A single tyrosine stands out in this binding site, on a helix otherwise lined with small, aliphatic and polar side chains. It belongs to the putative catalytic core domain-containing MazG NTP pyrophosphohydrolase of a Candidatus Bathyarchaeota archaeon.

Target sequence: MNDEDIERIAELVAEKLYQKAQRNIDDNSFKIPKEDQEQMLLAELARLMTLLSSYLEREEYDKCAILQNKIKIIENKINKL

Starting minibinder, 84 residues: LLRAIVRAIMRILRRNPDASFEMWMIMHMILGQILALVPPGDEDAIEEVEEAEEEVYRNAIHALEDEDLPPEERRRRARARANQ

Predicted structure:
Amino acid sequence: MNDEDIERIAELVAEKLYQKAQRNIDDNSFKIPKEDQEQMLLAELARLMTLLSSYLEREEYDKCAILQNKIKIIENKINKL
Amino acid sequence: LLRAIVRAIMRILRRNPDASFEMWMIMHMILGQILALVPPGDEDAIEEVEEAEEEVYRNAIHALEDEDLPPEERRRRARARANQ
Repeated sequence: MNDEDIERIAELVAEKLYQKAQRNIDDNSFKIPKEDQEQMLLAELARLMTLLSSYLEREEYDKCAILQNKIKIIENKINKL
Repeated sequence: LLRAIVRAIMRILRRNPDASFEMWMIMHMILGQILALVPPGDEDAIEEVEEAEEEVYRNAIHALEDEDLPPEERRRRARARANQ
């Protein structure tokens, strides 16, 4: 099987996966466990808090305000899980 | 074949940068399943799939951050991020 055949098969598989995901979303069917979504959001929250601490230390307060808004958005999403 | 599938997935996602948070999350899960199938000794393939996972993860968070914006503004920001 040559490289062109491999790429054709890969494209077909990827397109089918994407179409299936879109159908699941359209049907309001969520297959992602809430624990995995929570883990993803908690990891992002930890990253933002670390970055916020760094900006506070450098006295970059306008960047802190931006991060605080992002942190609030992530916290709200976690609470709605 | 796995690396080719990952590259094809990423091409589709990059053509649809305004995809929903749910789409990015589903694709993140699929990439994790693919990563589990990569032979442990194929470090180049592992790194490629992990980089794809990270890109998808960042896009999922951006979609979440923008969810309250008007649809055309959300699309504009998503397109701008894709051009970087």

The binder's first two helices met the target around that tyrosine, Y18, while helix 3 lay against target M40, L41, E44 and K77. Every structure and effect on binding described here was computed, and none was measured. Each mutant carried one edit to the binder and was compared with the baseline, the best design up to that point.

## L64D

L64D, in helix 3, was predicted to diminish binding. The leucine had packed against target L41 and K77, whereas aspartate only grazed K77 and K80. The binder shifted, and several contacts elsewhere came apart. Nearby lysines apparently could not make up for the lost hydrophobic packing.

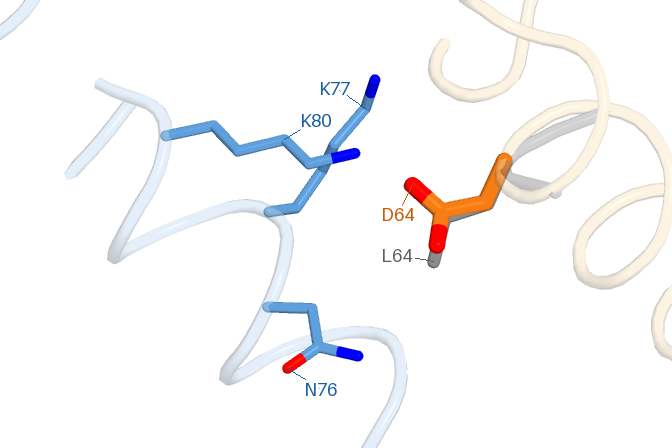
L64D with target N76, K77 and K80 in blue, the old side chain in gray and the new one in orange, and the old binder overlaid on the new pose. These views use one predicted model apiece and draw its polar contacts as dashes; the description keeps to bonds found in a majority of the models.

## M27F

Predicted affinity increased with M27F, in helix 2. Methionine had touched only target Y18, but phenylalanine reached L17 as well, suggesting that the broad ring covered this hydrophobic patch better. Binder R58 also formed a salt bridge with target E44, while coming near the like-charged R47. This mutant became the baseline.

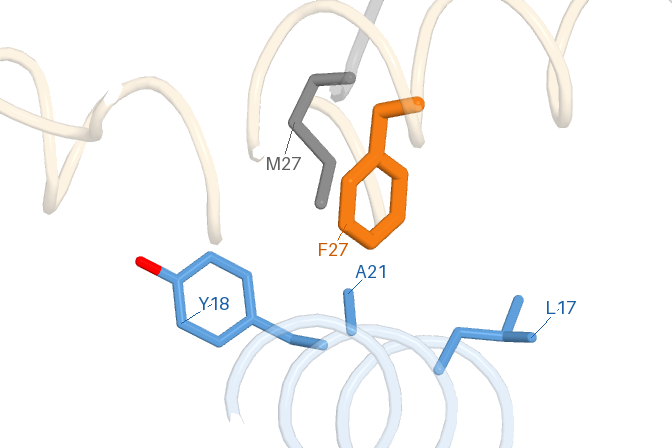
M27F beside target L17, Y18 and A21.

## A78R

A78R, in helix 4, was expected to hurt badly. Neither alanine nor arginine had a steady contact with the target, so local contacts did not explain the result. Binder F21 lost its packing on target I32 and M40, and binder M25 left target F30, which may point to an indirect disturbance of the binder's helices.

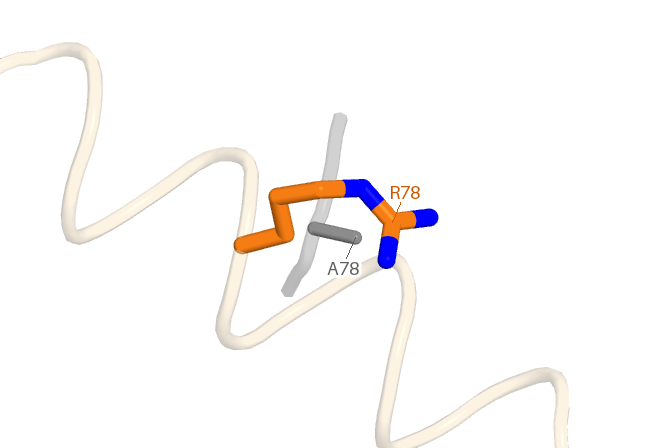
A78R, with the old binder overlaid on the new pose and no target residue near enough to draw.

## S20M

With S20M, in the loop before helix 2, predicted affinity stayed about level. Serine had only brushed target I25, and the longer methionine found no lasting partner. The baseline kept S20.

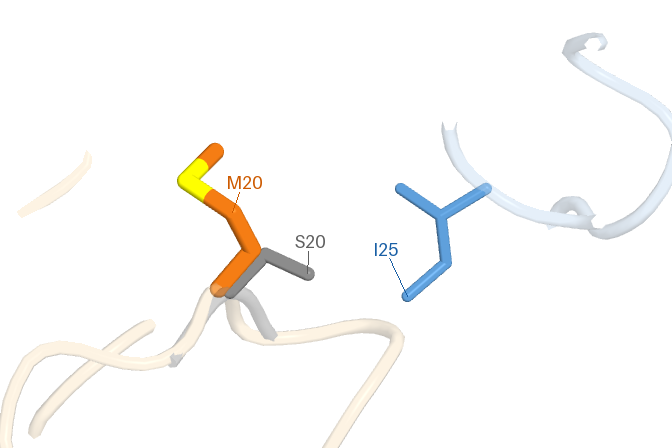
S20M near target I25.

## I5L

I5L, in helix 1, made little difference to predicted binding. Isoleucine had rested on target A10 and V13, and leucine rested on V13 and A14. The isomers seemed to offer equivalent hydrophobic cover, and I5 stayed.

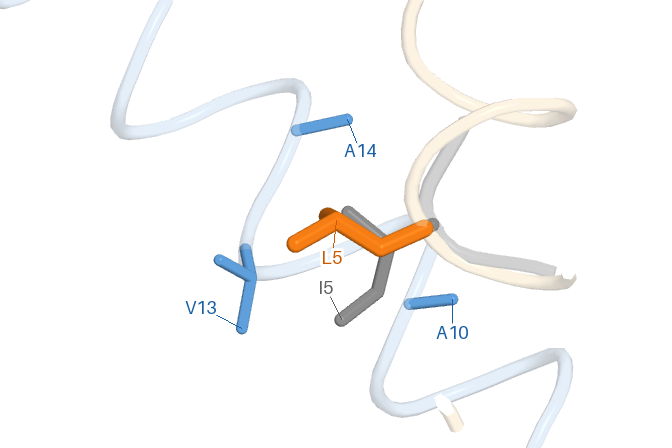
I5L against target A10, V13 and A14.

## R58D

R58D, in helix 3, was expected neither to help nor to hurt. Arginine had paired with target E44 but sat close to R47, while aspartate engaged neither. Attraction and repulsion may have roughly cancelled, and the salt bridge was probably not why M27F had been expected to help.

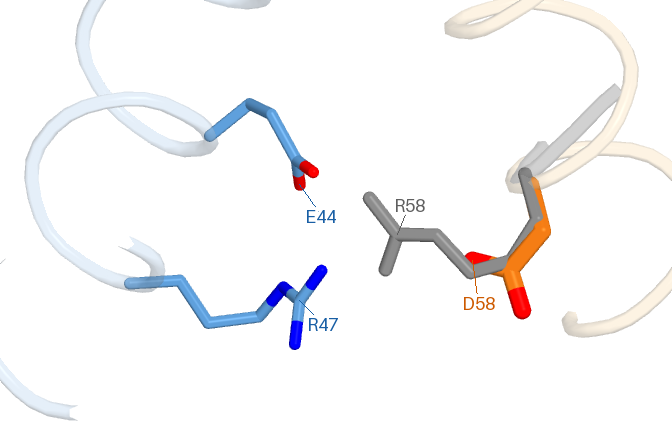
R58D with target E44 and R47.

## M29W

Predicted affinity decreased with M29W, in helix 2. Methionine had packed on F30 in the target's loop, but tryptophan gave that up and just skimmed I32 and D36. Binder F21 moved from target I32, Q37 and M40 to K77. The rigid indole was probably too bulky to settle beside the loop.

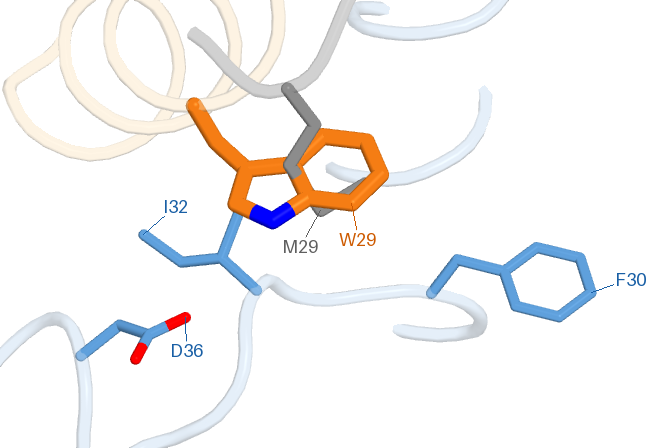
M29W near target F30, I32 and D36.

## R15E

R15E, a charge reversal in helix 1, left predicted binding essentially unchanged. Arginine's salt bridge to target E11 disappeared, and glutamate made no stable contact. That ion pair seemed dispensable, perhaps because binder R11 also paired with target E11.

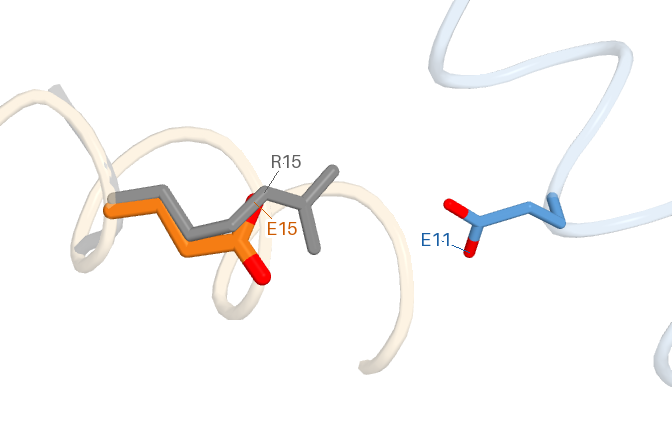
R15E beside target E11.

## Y57M

Y57M, in helix 3, had no clear effect on predicted affinity. Tyrosine had packed on target M40, and methionine touched both M40 and E44. Meanwhile, binder F21 exchanged target I32 and M40 for L41 and K77. An aromatic ring did not appear necessary at position 57, though the baseline retained it.

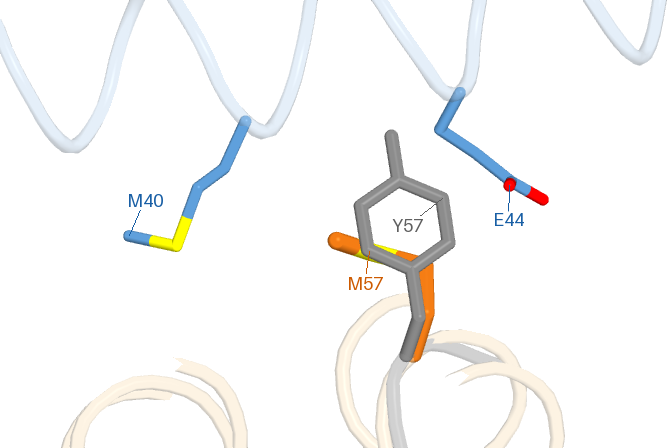
Y57M with target M40 and E44, the old binder overlaid on the new pose.

## F27K

F27K, in helix 2, was predicted to diminish binding sharply. Phenylalanine had lain against target L17 and Y18, but with lysine the complex could not be modelled reliably, leaving no new contacts to interpret. The likely cause was a charge placed on a hydrophobic patch that had accepted methionine and favored phenylalanine.

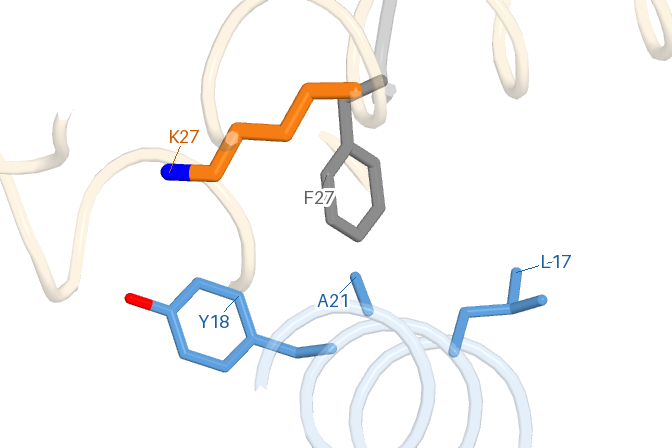
F27K overlaid on the earlier design's pose, with target L17, Y18 and A21.

## I5V

Predicted affinity hardly moved with I5V, in helix 1. The shorter valine held on to target A10 but no longer reached V13. Together with I5L, this suggested that the exact shape of the aliphatic side chain mattered little here.

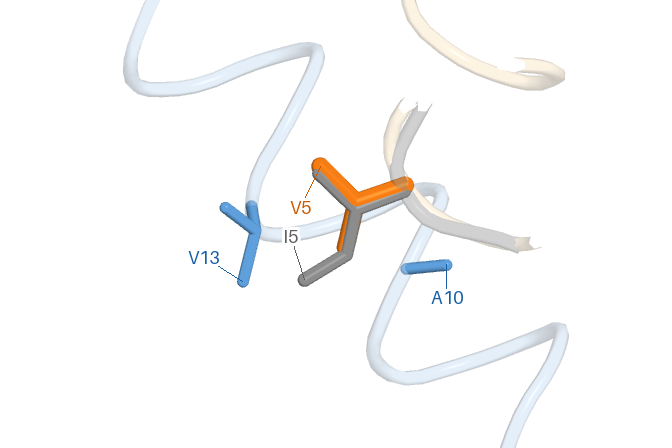
I5V near target A10 and V13.

## M29Q

M29Q, in helix 2, was expected to help. Glutamine packed on target F30 just as methionine had, so the contacts offered no explanation. Both side chains are unbranched near the backbone and flexible, unlike tryptophan's bulky ring, and may fit beside the loop for that reason. The edit joined M27F in the baseline.

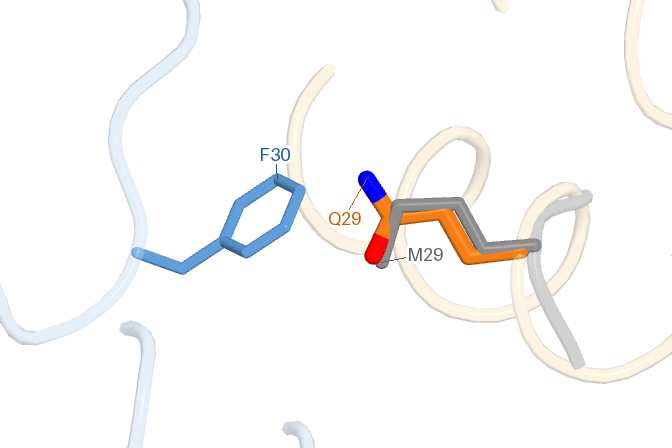
M29Q against target F30.

## E65L

E65L, in helix 3, was predicted to boost binding. Glutamate had touched target I74 while sitting close to the like-charged E44. Leucine removed that pairing and packed on L41, I74 and K77, and neighboring binder L64 gained a backbone hydrogen bond to target K77. Reduced repulsion and fuller hydrophobic packing could both have contributed. The edit was carried forward.

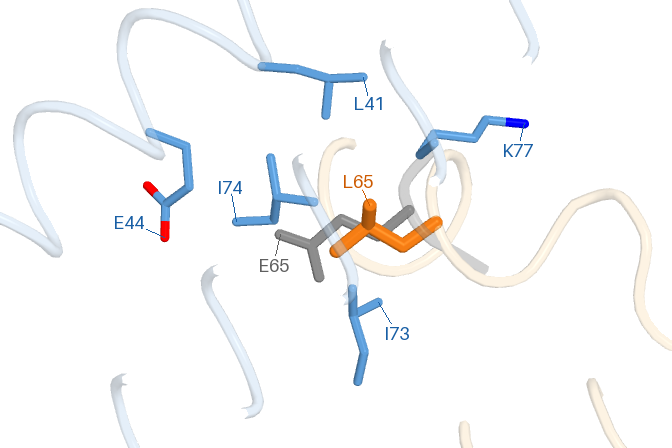
E65L among target L41, E44, I73, I74 and K77.

## A4N

A4N, in helix 1, was predicted to leave binding much as it was. Alanine had made only glancing contact with target I6, E7 and A10. Asparagine packed on I6 and hydrogen-bonded to E7, but such a bond at the interface's edge may simply replace one with water. The baseline kept A4.

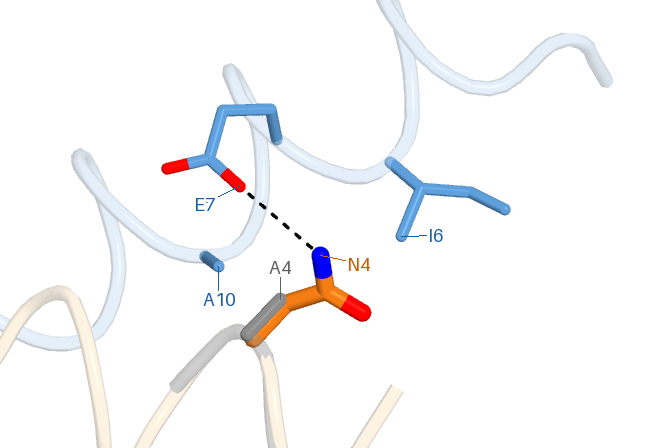
A4N with target I6, E7 and A10.

## Q29M

Q29M restored the original helix 2 residue, and predicted affinity held roughly steady. Both side chains again packed on target F30. Glutamine's earlier advantage was thus not reproduced with L65 present, so it may have been modest or dependent on context. Q29 remained.

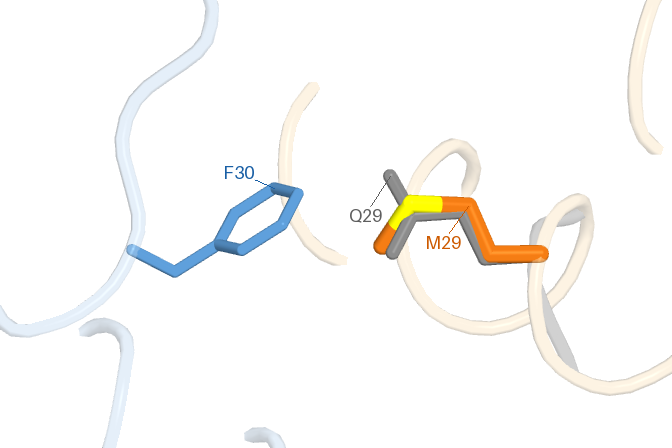
Q29M against target F30.

## N16H

N16H, in the loop after helix 1, brought no appreciable change in predicted binding. Histidine leaned on target Y18 as asparagine had, and its ring apparently added nothing useful. N16 was retained.

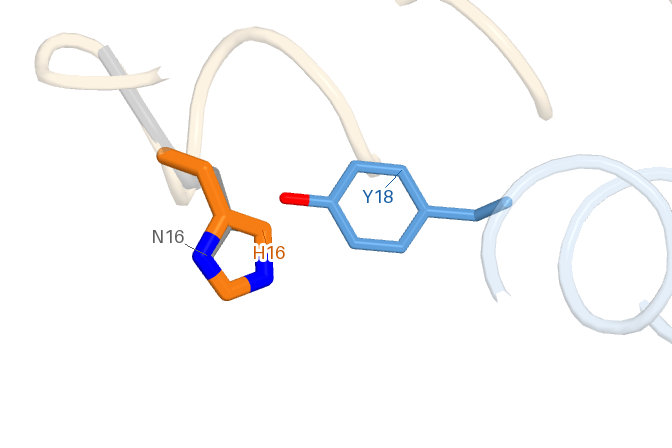
N16H beside target Y18.

## L64A

Predicted affinity decreased steeply with L64A, in helix 3. Leucine had packed on target Q37, L41 and K77, with a backbone hydrogen bond to K77. Alanine kept only a faint touch on K77. Since aspartate had also been unfavorable, the position seemed to need leucine's hydrophobic bulk.

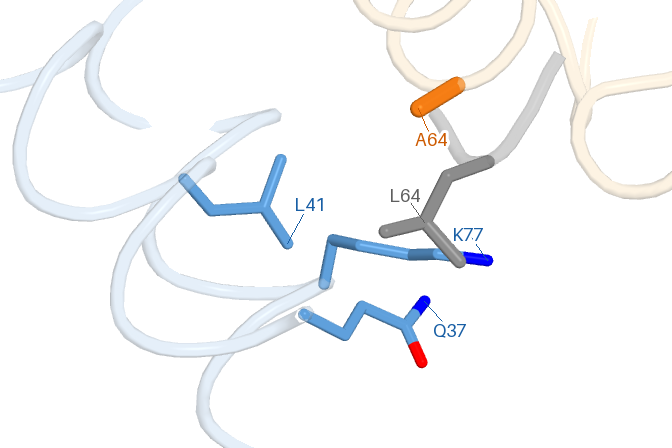
L64A with target Q37, L41 and K77.

## The resulting design

The best design combined M27F, M29Q and E65L. Its interface was modelled with confidence, and its predicted affinity was far above that of the starting binder.

Final sequence: LLRAIVRAIMRILRRNPDASFEMWMIFHQILGQILALVPPGDEDAIEEVEEAEEEVYRNAIHALLDEDLPPEERRRRARARANQ

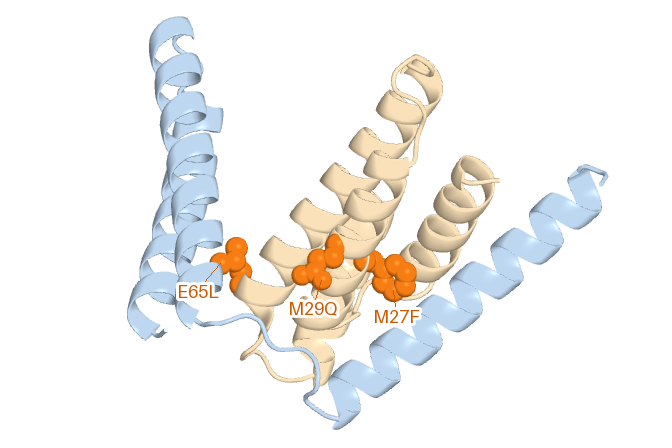
The whole final complex, with the target in pale blue, the binder in pale orange and the side chains that differ from the start as orange spheres.

## What the target wants

The predictions favored hydrophobic packing in two areas. Against target L17 and Y18, binder position 27 did best with phenylalanine, accepted methionine and fared very poorly with lysine. Against target L41, I74 and K77, they favored leucines at binder positions 64 and 65. Shrinking or charging position 64 was unfavorable, as was glutamate at 65, near target E44.

Between these areas, binder F21, M23, M25 and I26 covered the target from Y18 through its loop to M40, though they were never edited. Beside target F30, the predictions favored a slender glutamine or methionine at binder position 29 over tryptophan. They also argued against arginine at binder position 78, despite its lack of target contact.

Binder positions 4, 5, 15, 16, 20, 57 and 58 tolerated the edits tried. Adding a peripheral hydrogen bond or removing a salt bridge there counted for little in the predictions, compared with keeping the two hydrophobic patches well covered.